# Reading a minibinder interface on a phage tail assembly protein

A lysine on one of the target's helices stands out at this site, offering both a positive charge for salt bridges and a long carbon chain for packing. The target is a phage tail assembly protein from Microbacteriaceae, possibly a single domain of it, and the binder is a 92-residue minibinder. Every structure and binding outcome here is a computed prediction, with nothing measured at the bench.

Target sequence: MMEKFHHTLPDGFELVLPRFENVSIGTIRKTRKLSGLDQTFTLLESVMTDEQLEHLDELDKTQFNDLMMAWKDGSDIDLGESTASSTS

Starting binder: SIMERMEELQEQIIAAAENGDYARAYRLIEELKRTKRRGERRVRRLRRRLRRLRRRRENPALQIELQDEIDDLQMIIFSVWLLLEIKAIAMQ

Structure prediction before any mutation:
């Protein structure tokens, strides 16, 4: 019952990934000799479907970094934890 | 530059770990953490400047340049974070 990371891409596609903390040890070990972008993309290819990768390929640098920072931070939803001040 | 230094440190850490020089790898990791923090401070400064330009609708060319620098820094900073999370490289 692992929570997934959810992110809506600029084209409206809902991207669903495992949270980074739940990426398998096998996947982590595959990337241990890599660095930079090679390591990043190798990791993404291990956790994304072909359809998700097609949408990833449409992002510009700013949009890609927004996705990566959101995934690193664990959820857009956590950052948007409701203040709910206007509902009471 | 901060970006070049972060790239160099990543390569040196991997090489040190492959050679079994874990003491060196740990020292380089601490330097990389410090350099990453410097990069993060620069990103925050650039973002603040960019927000001000956008709010005032000033200097569209400069806005593009600042966004590109932020993007380049963020890509490297993320790669450093990922390497540090794969810290098992240094603990082999």
């Amino acid at each position: 019952m692992m929570e997934k990371f959810h992110h809506t891409l600029p084209d409206g596609f809902e991207l669903v990934l495992p949270r980074f903390e739940n990426v398998s040890i096998g996947t982590i070990r595959k990337t241990r000799k890599l660095s930079g972008l090679d390591q990043t993309f190798t990791l993404l290819e291990s956790v994304m479907t072909d359809e998700q990768l097609e949408h990833l390929d449409e992002l510009d640098k700013t949009q890609f970094n927004d996705l990566m920072m959101a995934w690193k931070d664990g959820s857009d939803i956590d950052l948007g934890e409701s203040t709910a001040s206007s509902t009471s | 530059s901060i970006m070049e230094r972060m790239e160099e440190l990543q390569e040196q850490i991997i090489a040190a770990a492959e050679n079994g020089d874990y003491a060196r790898a740990y020292r380089l990791i601490e330097e990389l953490k410090r350099t990453k923090r410097r990069g993060e401070r620069r990103v925050r400064r650039l973002r603040r400047r960019l927000r001000r330009l956008r709010r005032r609708r000033e200097n569209p060319a400069l806005q593009i340049e600042l966004q590109d620098e932020i993007d380049d820094l963020q890509m490297i900073i993320f790669s450093v974070w990922l390497l540090l999370e794969i810290k098992a490289i240094a603990m082999q």

The binder's third helix makes most of the starting contacts, running from target Lys61 past Met68 to Phe20 and Ile28. Its first helix meets the target loop from Lys33 to Gly36. Each round makes substitutions in the best binder so far, called the reference, and is compared with it.

## Round 1: Ser79Arg and Ile86Met

Do Ser79Arg and Ile86Met together impair binding? Yes, predicted binding is severely impaired, and neither is kept.

In the reference, binder Ser79 lies against target Gly36, and Ile86 against target Ile28 and Gln39. The variant cannot be placed reliably on the target. Arginine may be too bulky so near the loop, but the two effects cannot be separated.

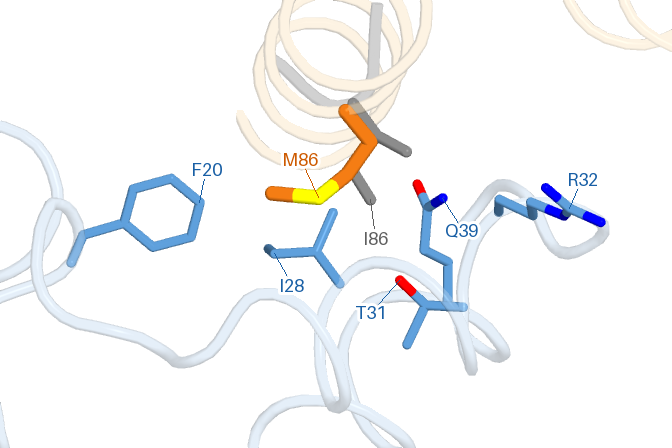
Ile86Met overlaid on the reference pose, with the old side chain gray, the new one orange, and target residues including Ile28 and Gln39 blue. The close-ups each come from a single predicted structure, whose polar contacts are dashed; the discussion ignores those that don't recur across predictions.

## Round 2: Phe78Asp and Ile89Val

Is it true that Phe78Asp with Ile89Val would leave binding unaffected? No, predicted binding drops sharply, so the reference stays.

Binder Phe78 rests on target Thr40 and Met68, while Ile89 has no consistent partner. No dependable complex emerges for the variant. Putting a charge in place of the ring is the likelier cause, though this pair does not isolate it.

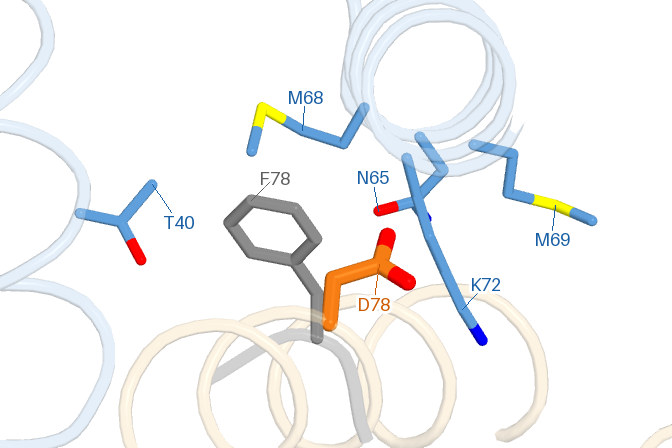
Phe78Asp beside target Thr40, Met68 and Lys72.

## Round 3: Ile86Ser

True or false: the Ile86Ser variant binds less tightly than the reference? False; predicted binding is roughly equal, and Ile86 stays.

Serine trades packing against target Ile28 and Gln39 for a hydrogen bond to Gln39. Binder Ile89 picks up target Ile25 and Ile28, while binder Leu82 loses target Thr40. The gains and losses may offset each other.

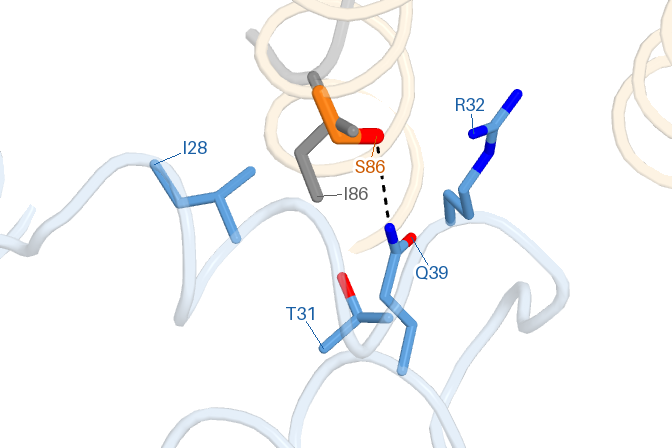
Ile86Ser among target Ile28, Thr31, Arg32 and Gln39.

## Round 4: Phe78Leu and Trp81Lys

Do Phe78Leu and Trp81Lys impair binding? Yes, modelled binding is far weaker, and both are set aside.

The binder gives up the ring that covers target Thr40 and Met68, along with the tryptophan lying against target Phe20 and Lys72. Its placement becomes uncertain. Lost aromatic surface or repulsion between the new lysine and Lys72 could each contribute.

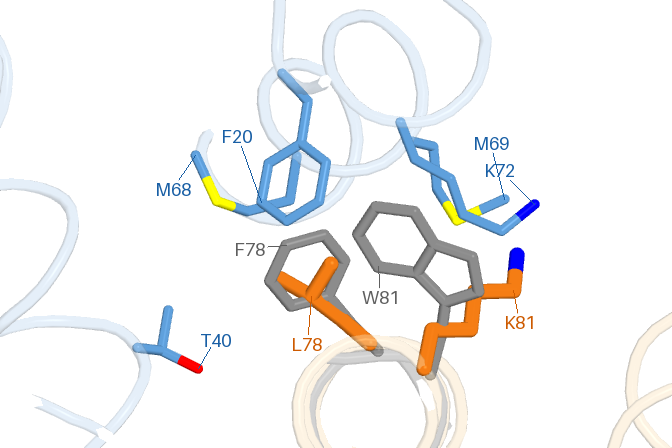
Phe78Leu and Trp81Lys overlaid on the reference pose near target Phe20, Thr40, Met68 and Lys72.

## Round 5: Asp71His

Would Asp71His leave binding unaffected? No, computed binding falls steeply, so aspartate remains.

Binder Asp71 sits against target Lys61 and Thr62, hydrogen bonding to Thr62 and, through a backbone interaction, to Asn65. With histidine, no clear binding arrangement appears. A small acid probably suits this polar, positively charged spot better than a mostly neutral ring.

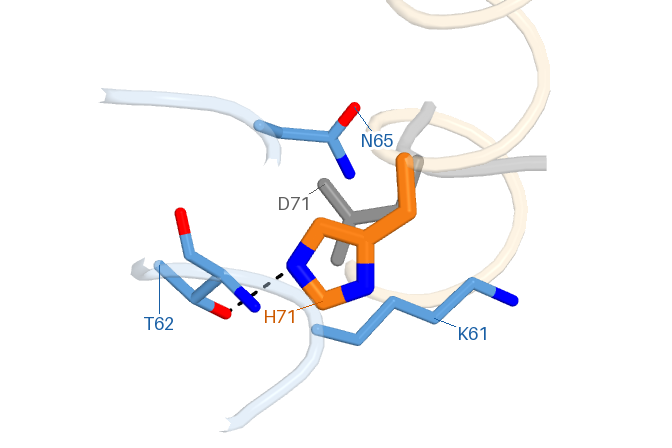
Asp71His with target Lys61, Thr62 and Asn65.

## Round 6: Phe78Gly

True or false: the Phe78Gly variant binds less tightly than the reference? True, it is predicted to bind far less tightly and is dropped.

Glycine has no side chain to reach target Thr40 and Met68, and the salt bridge from binder Asp68 to target Lys61 also disappears. Missing packing is a likely cause, perhaps compounded by glycine's tendency to loosen helices.

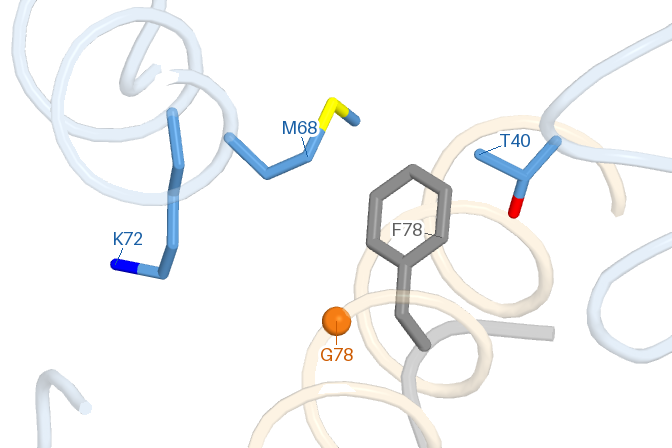
Phe78Gly opposite target Thr40, Met68 and Lys72.

## Round 7: Phe78Gln

Does Phe78Gln impair binding? Yes, predicted binding suffers greatly, and phenylalanine stays.

Glutamine still reaches target Met68 but loses Thr40, and binder Asp68 again loses its salt bridge. Since glutamine is comfortable in helices, this suggests that the position needs a broad nonpolar surface as well as a steady backbone.

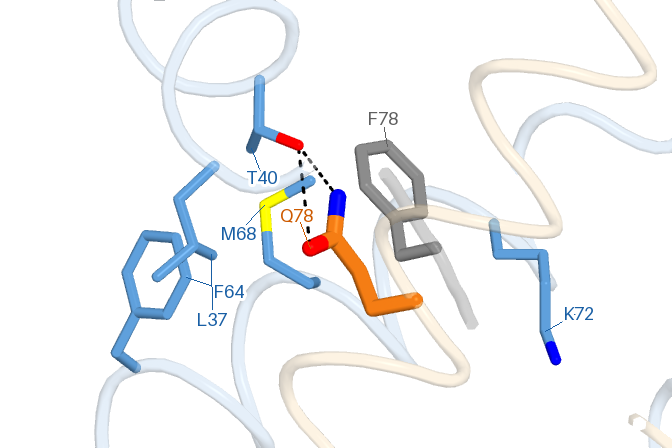
Phe78Gln among target Leu37, Thr40, Phe64 and Met68.

## Round 8: Leu82His

Is it true that Leu82His would leave binding unaffected? No, modelled binding drops a long way, and the reference is unchanged.

Binder Leu82 nestles among target Phe20, Gln39, Thr40 and Leu43. The histidine variant has no trustworthy docked position, plausibly because a flat, polar ring fits this largely nonpolar pocket poorly.

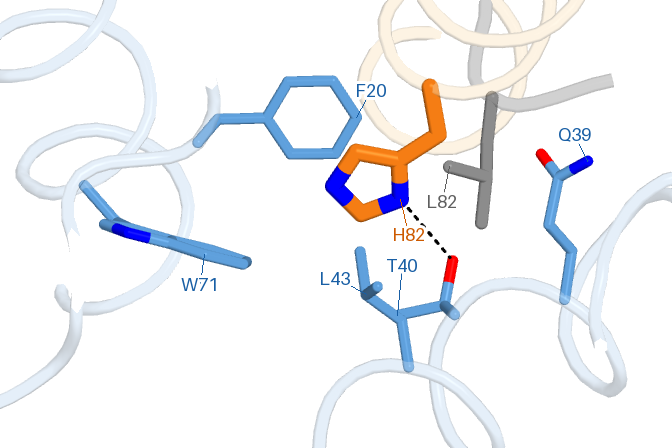
Leu82His with target Phe20, Gln39, Thr40 and Leu43.

## Round 9: Asp71Pro

True or false: the Asp71Pro variant binds less tightly than the reference? True, its predicted binding is weaker, and it is not kept.

Proline retains contact with target Lys61 and the backbone hydrogen bond to Asn65, but loses Thr62 entirely. As with histidine, losing the carboxylate may matter. The penalty is smaller here, perhaps because proline is more compact.

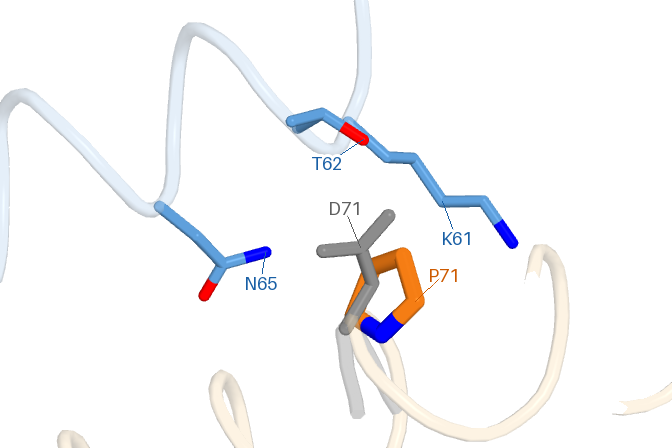
Asp71Pro beside target Lys61, Thr62 and Asn65.

## Round 10: Leu83Gln

Does Leu83Gln impair binding? No, it improves predicted binding and becomes the reference.

Binder Leu83 only grazes target Ser35 and Gln39, whereas glutamine settles against Ser35 and makes a backbone hydrogen bond with Gln39. Binder Ile86, Ile89 and Ala90 gain target Thr31, Ile28 and Arg32, respectively. Meanwhile, binder Gln10 lets go of the target loop and Asp68 loses its salt bridge. The benefit may therefore come from a shift in how the third helix sits.

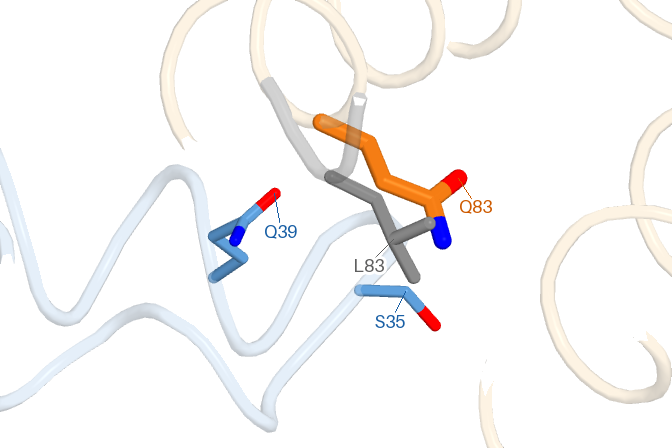
Leu83Gln next to target Ser35 and Gln39.

## Round 11: Glu11Lys

Would Glu11Lys leave binding unaffected? Yes, computed binding is essentially unchanged, and the reference keeps Glu11.

On the binder's first helix, a hydrogen bond to target Ser35 gives way to a glancing contact. Binder Gln67, Asp68 and Ile89 gain target Thr62, Lys61 and Phe20, respectively, while binder Gln83, Ile86 and Ala90 lose some packing. These changes appear to cancel.

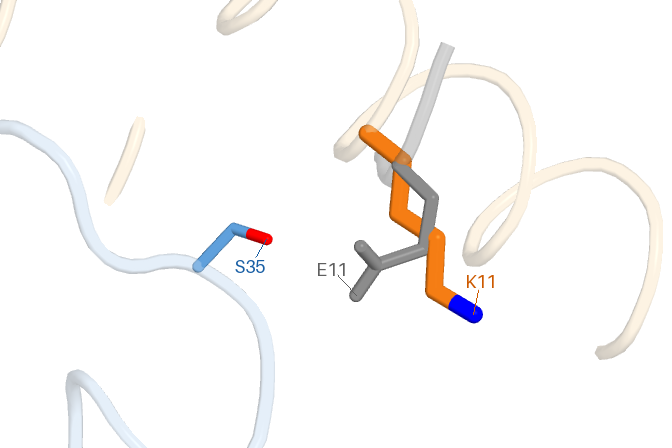
Glu11Lys near target Ser35.

## Round 12: Arg42Gln

True or false: the Arg42Gln variant binds less tightly than the reference? False; modelled binding is about equal, and arginine stays.

Neither side chain at this second-helix position engages the target consistently, which probably explains the tolerance. Elsewhere, binder Gln67 gains a hydrogen bond to target Thr62, and binder Ile86 loses target Thr31.

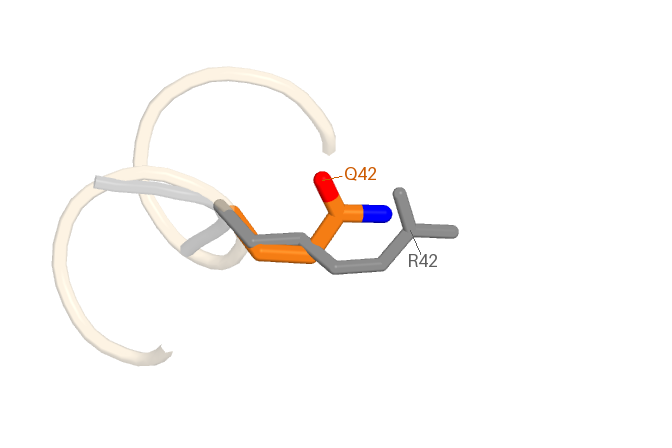
Arg42Gln, with no target residue close enough to draw.

## Round 13: Leu82Arg

Does Leu82Arg impair binding? Yes, predicted binding is badly impaired, so leucine is retained.

Leucine's fit among target Phe20, Gln39, Thr40 and Leu43 gives way to an unresolved complex. Arginine is long and costly to bury. Together with histidine, it points to a pocket that prefers a moderately sized hydrocarbon.

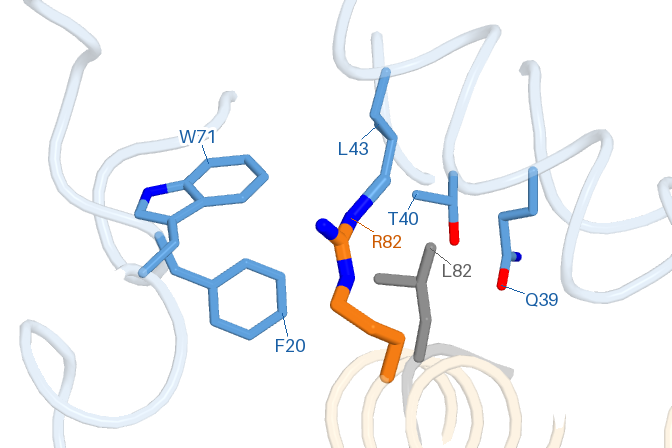
Leu82Arg with target Phe20, Gln39, Thr40 and Leu43.

## Round 14: Ile14Val

Is it true that Ile14Val would leave binding unaffected? No, predicted binding rises, and Val14 joins Gln83 in the reference.

Binder Ile14 touches target Lys33 and Ser35, while valine, a carbon smaller, keeps only Lys33. Binder Asp68 regains its salt bridge to target Lys61, and binder Ile86 loses target Thr31. The local contacts do not readily explain the gain.

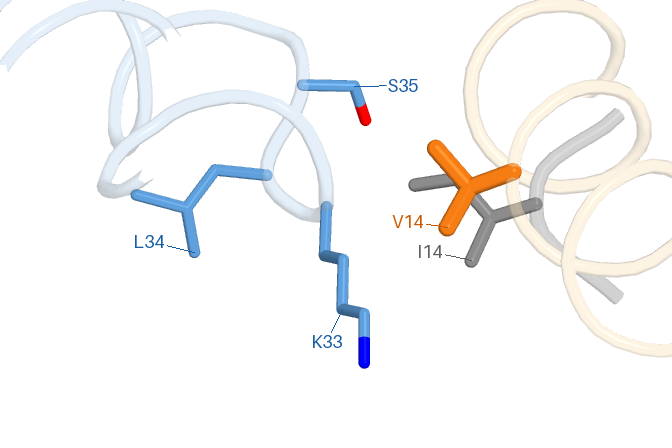
Ile14Val beside target Lys33, Leu34 and Ser35.

## Round 15: Ala90Leu

True or false: the Ala90Leu variant binds less tightly than the reference? False; it is predicted to bind more tightly, and Leu90 is carried forward.

Near the end of the binder's third helix, alanine reaches only target Arg32, whereas leucine spans Ile28, Arg29 and Arg32. Arginine's carbon stem makes a useful surface for a nonpolar side chain. The added packing seems to outweigh the loss of binder Gln83's backbone hydrogen bond and of the contacts from Ile86 to target Arg32 and Ile89 to target Ile28.

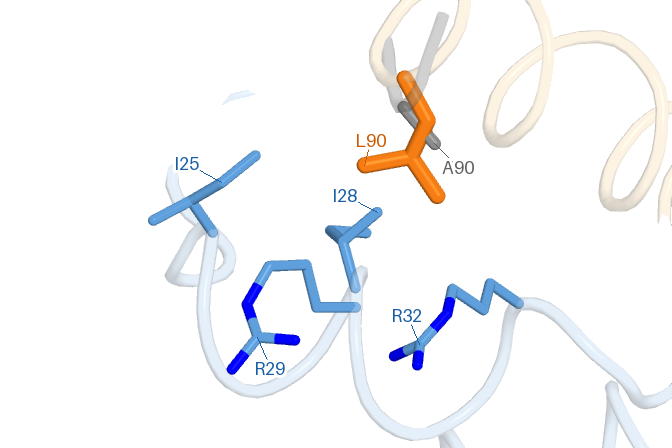
Ala90Leu with target Ile25, Ile28, Arg29 and Arg32.

## Round 16: Glu11Lys and Gln83Leu

Do Glu11Lys and Gln83Leu together impair binding? No, they improve predicted binding, and both are kept.

Binder position 11 only brushes target Ser35 before and after. Gln83, by now in faint contact with target Ser35 and Gln39, yields to a leucine that rests on Ser35. Binder Gln10 recovers its packing with Ser35 and its hydrogen bond to the target Gly36 backbone, and binder Glu18 forms a salt bridge with target Arg32.

Neither substitution can take sole credit. Earlier, Lys11 alone is neutral and glutamine outperforms leucine at 83, so their effects seem to depend on the surrounding sequence.

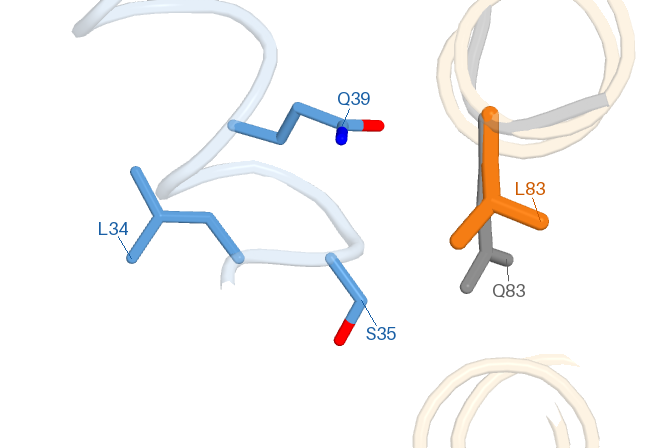
Gln83Leu near target Leu34, Ser35 and Gln39.

## The resulting binder

The round 16 variant is the best overall, with far better predicted binding than the start and a confidently modelled interface. It carries Glu11Lys, Ile14Val and Ala90Leu, and position 83 is leucine again.

Final binder: SIMERMEELQKQIVAAAENGDYARAYRLIEELKRTKRRGERRVRRLRRRLRRLRRRRENPALQIELQDEIDDLQMIIFSVWLLLEIKAILMQ

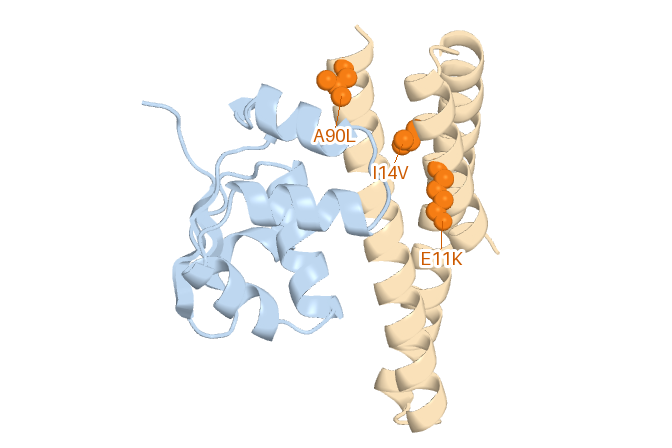
The whole final complex, with the target pale blue, the binder pale orange, and side chains that differ from the start as orange spheres.

## What this target wants

The predictions favor a helix with a nonpolar center: an aromatic ring at binder position 78 against target Thr40 and Met68, and leucine at 82 in the pocket by target Phe20 and Leu43. They also favor aspartate at 71, beside target Lys61 and Thr62, where binder Asp68 and Asp72 add salt bridges to the lysine. Binder Ser79 and Trp81 seem worth keeping, although each is changed only as part of a pair.

Toward the edges, the models prefer leucine to alanine at binder position 90 and valine to isoleucine at 14. Position 42 tolerates glutamine and 86 tolerates serine, while choices at 11 and 83 appear to depend on context. The predictions argue against glycine or polar residues at 78, histidine or arginine at 82, and histidine or proline at 71.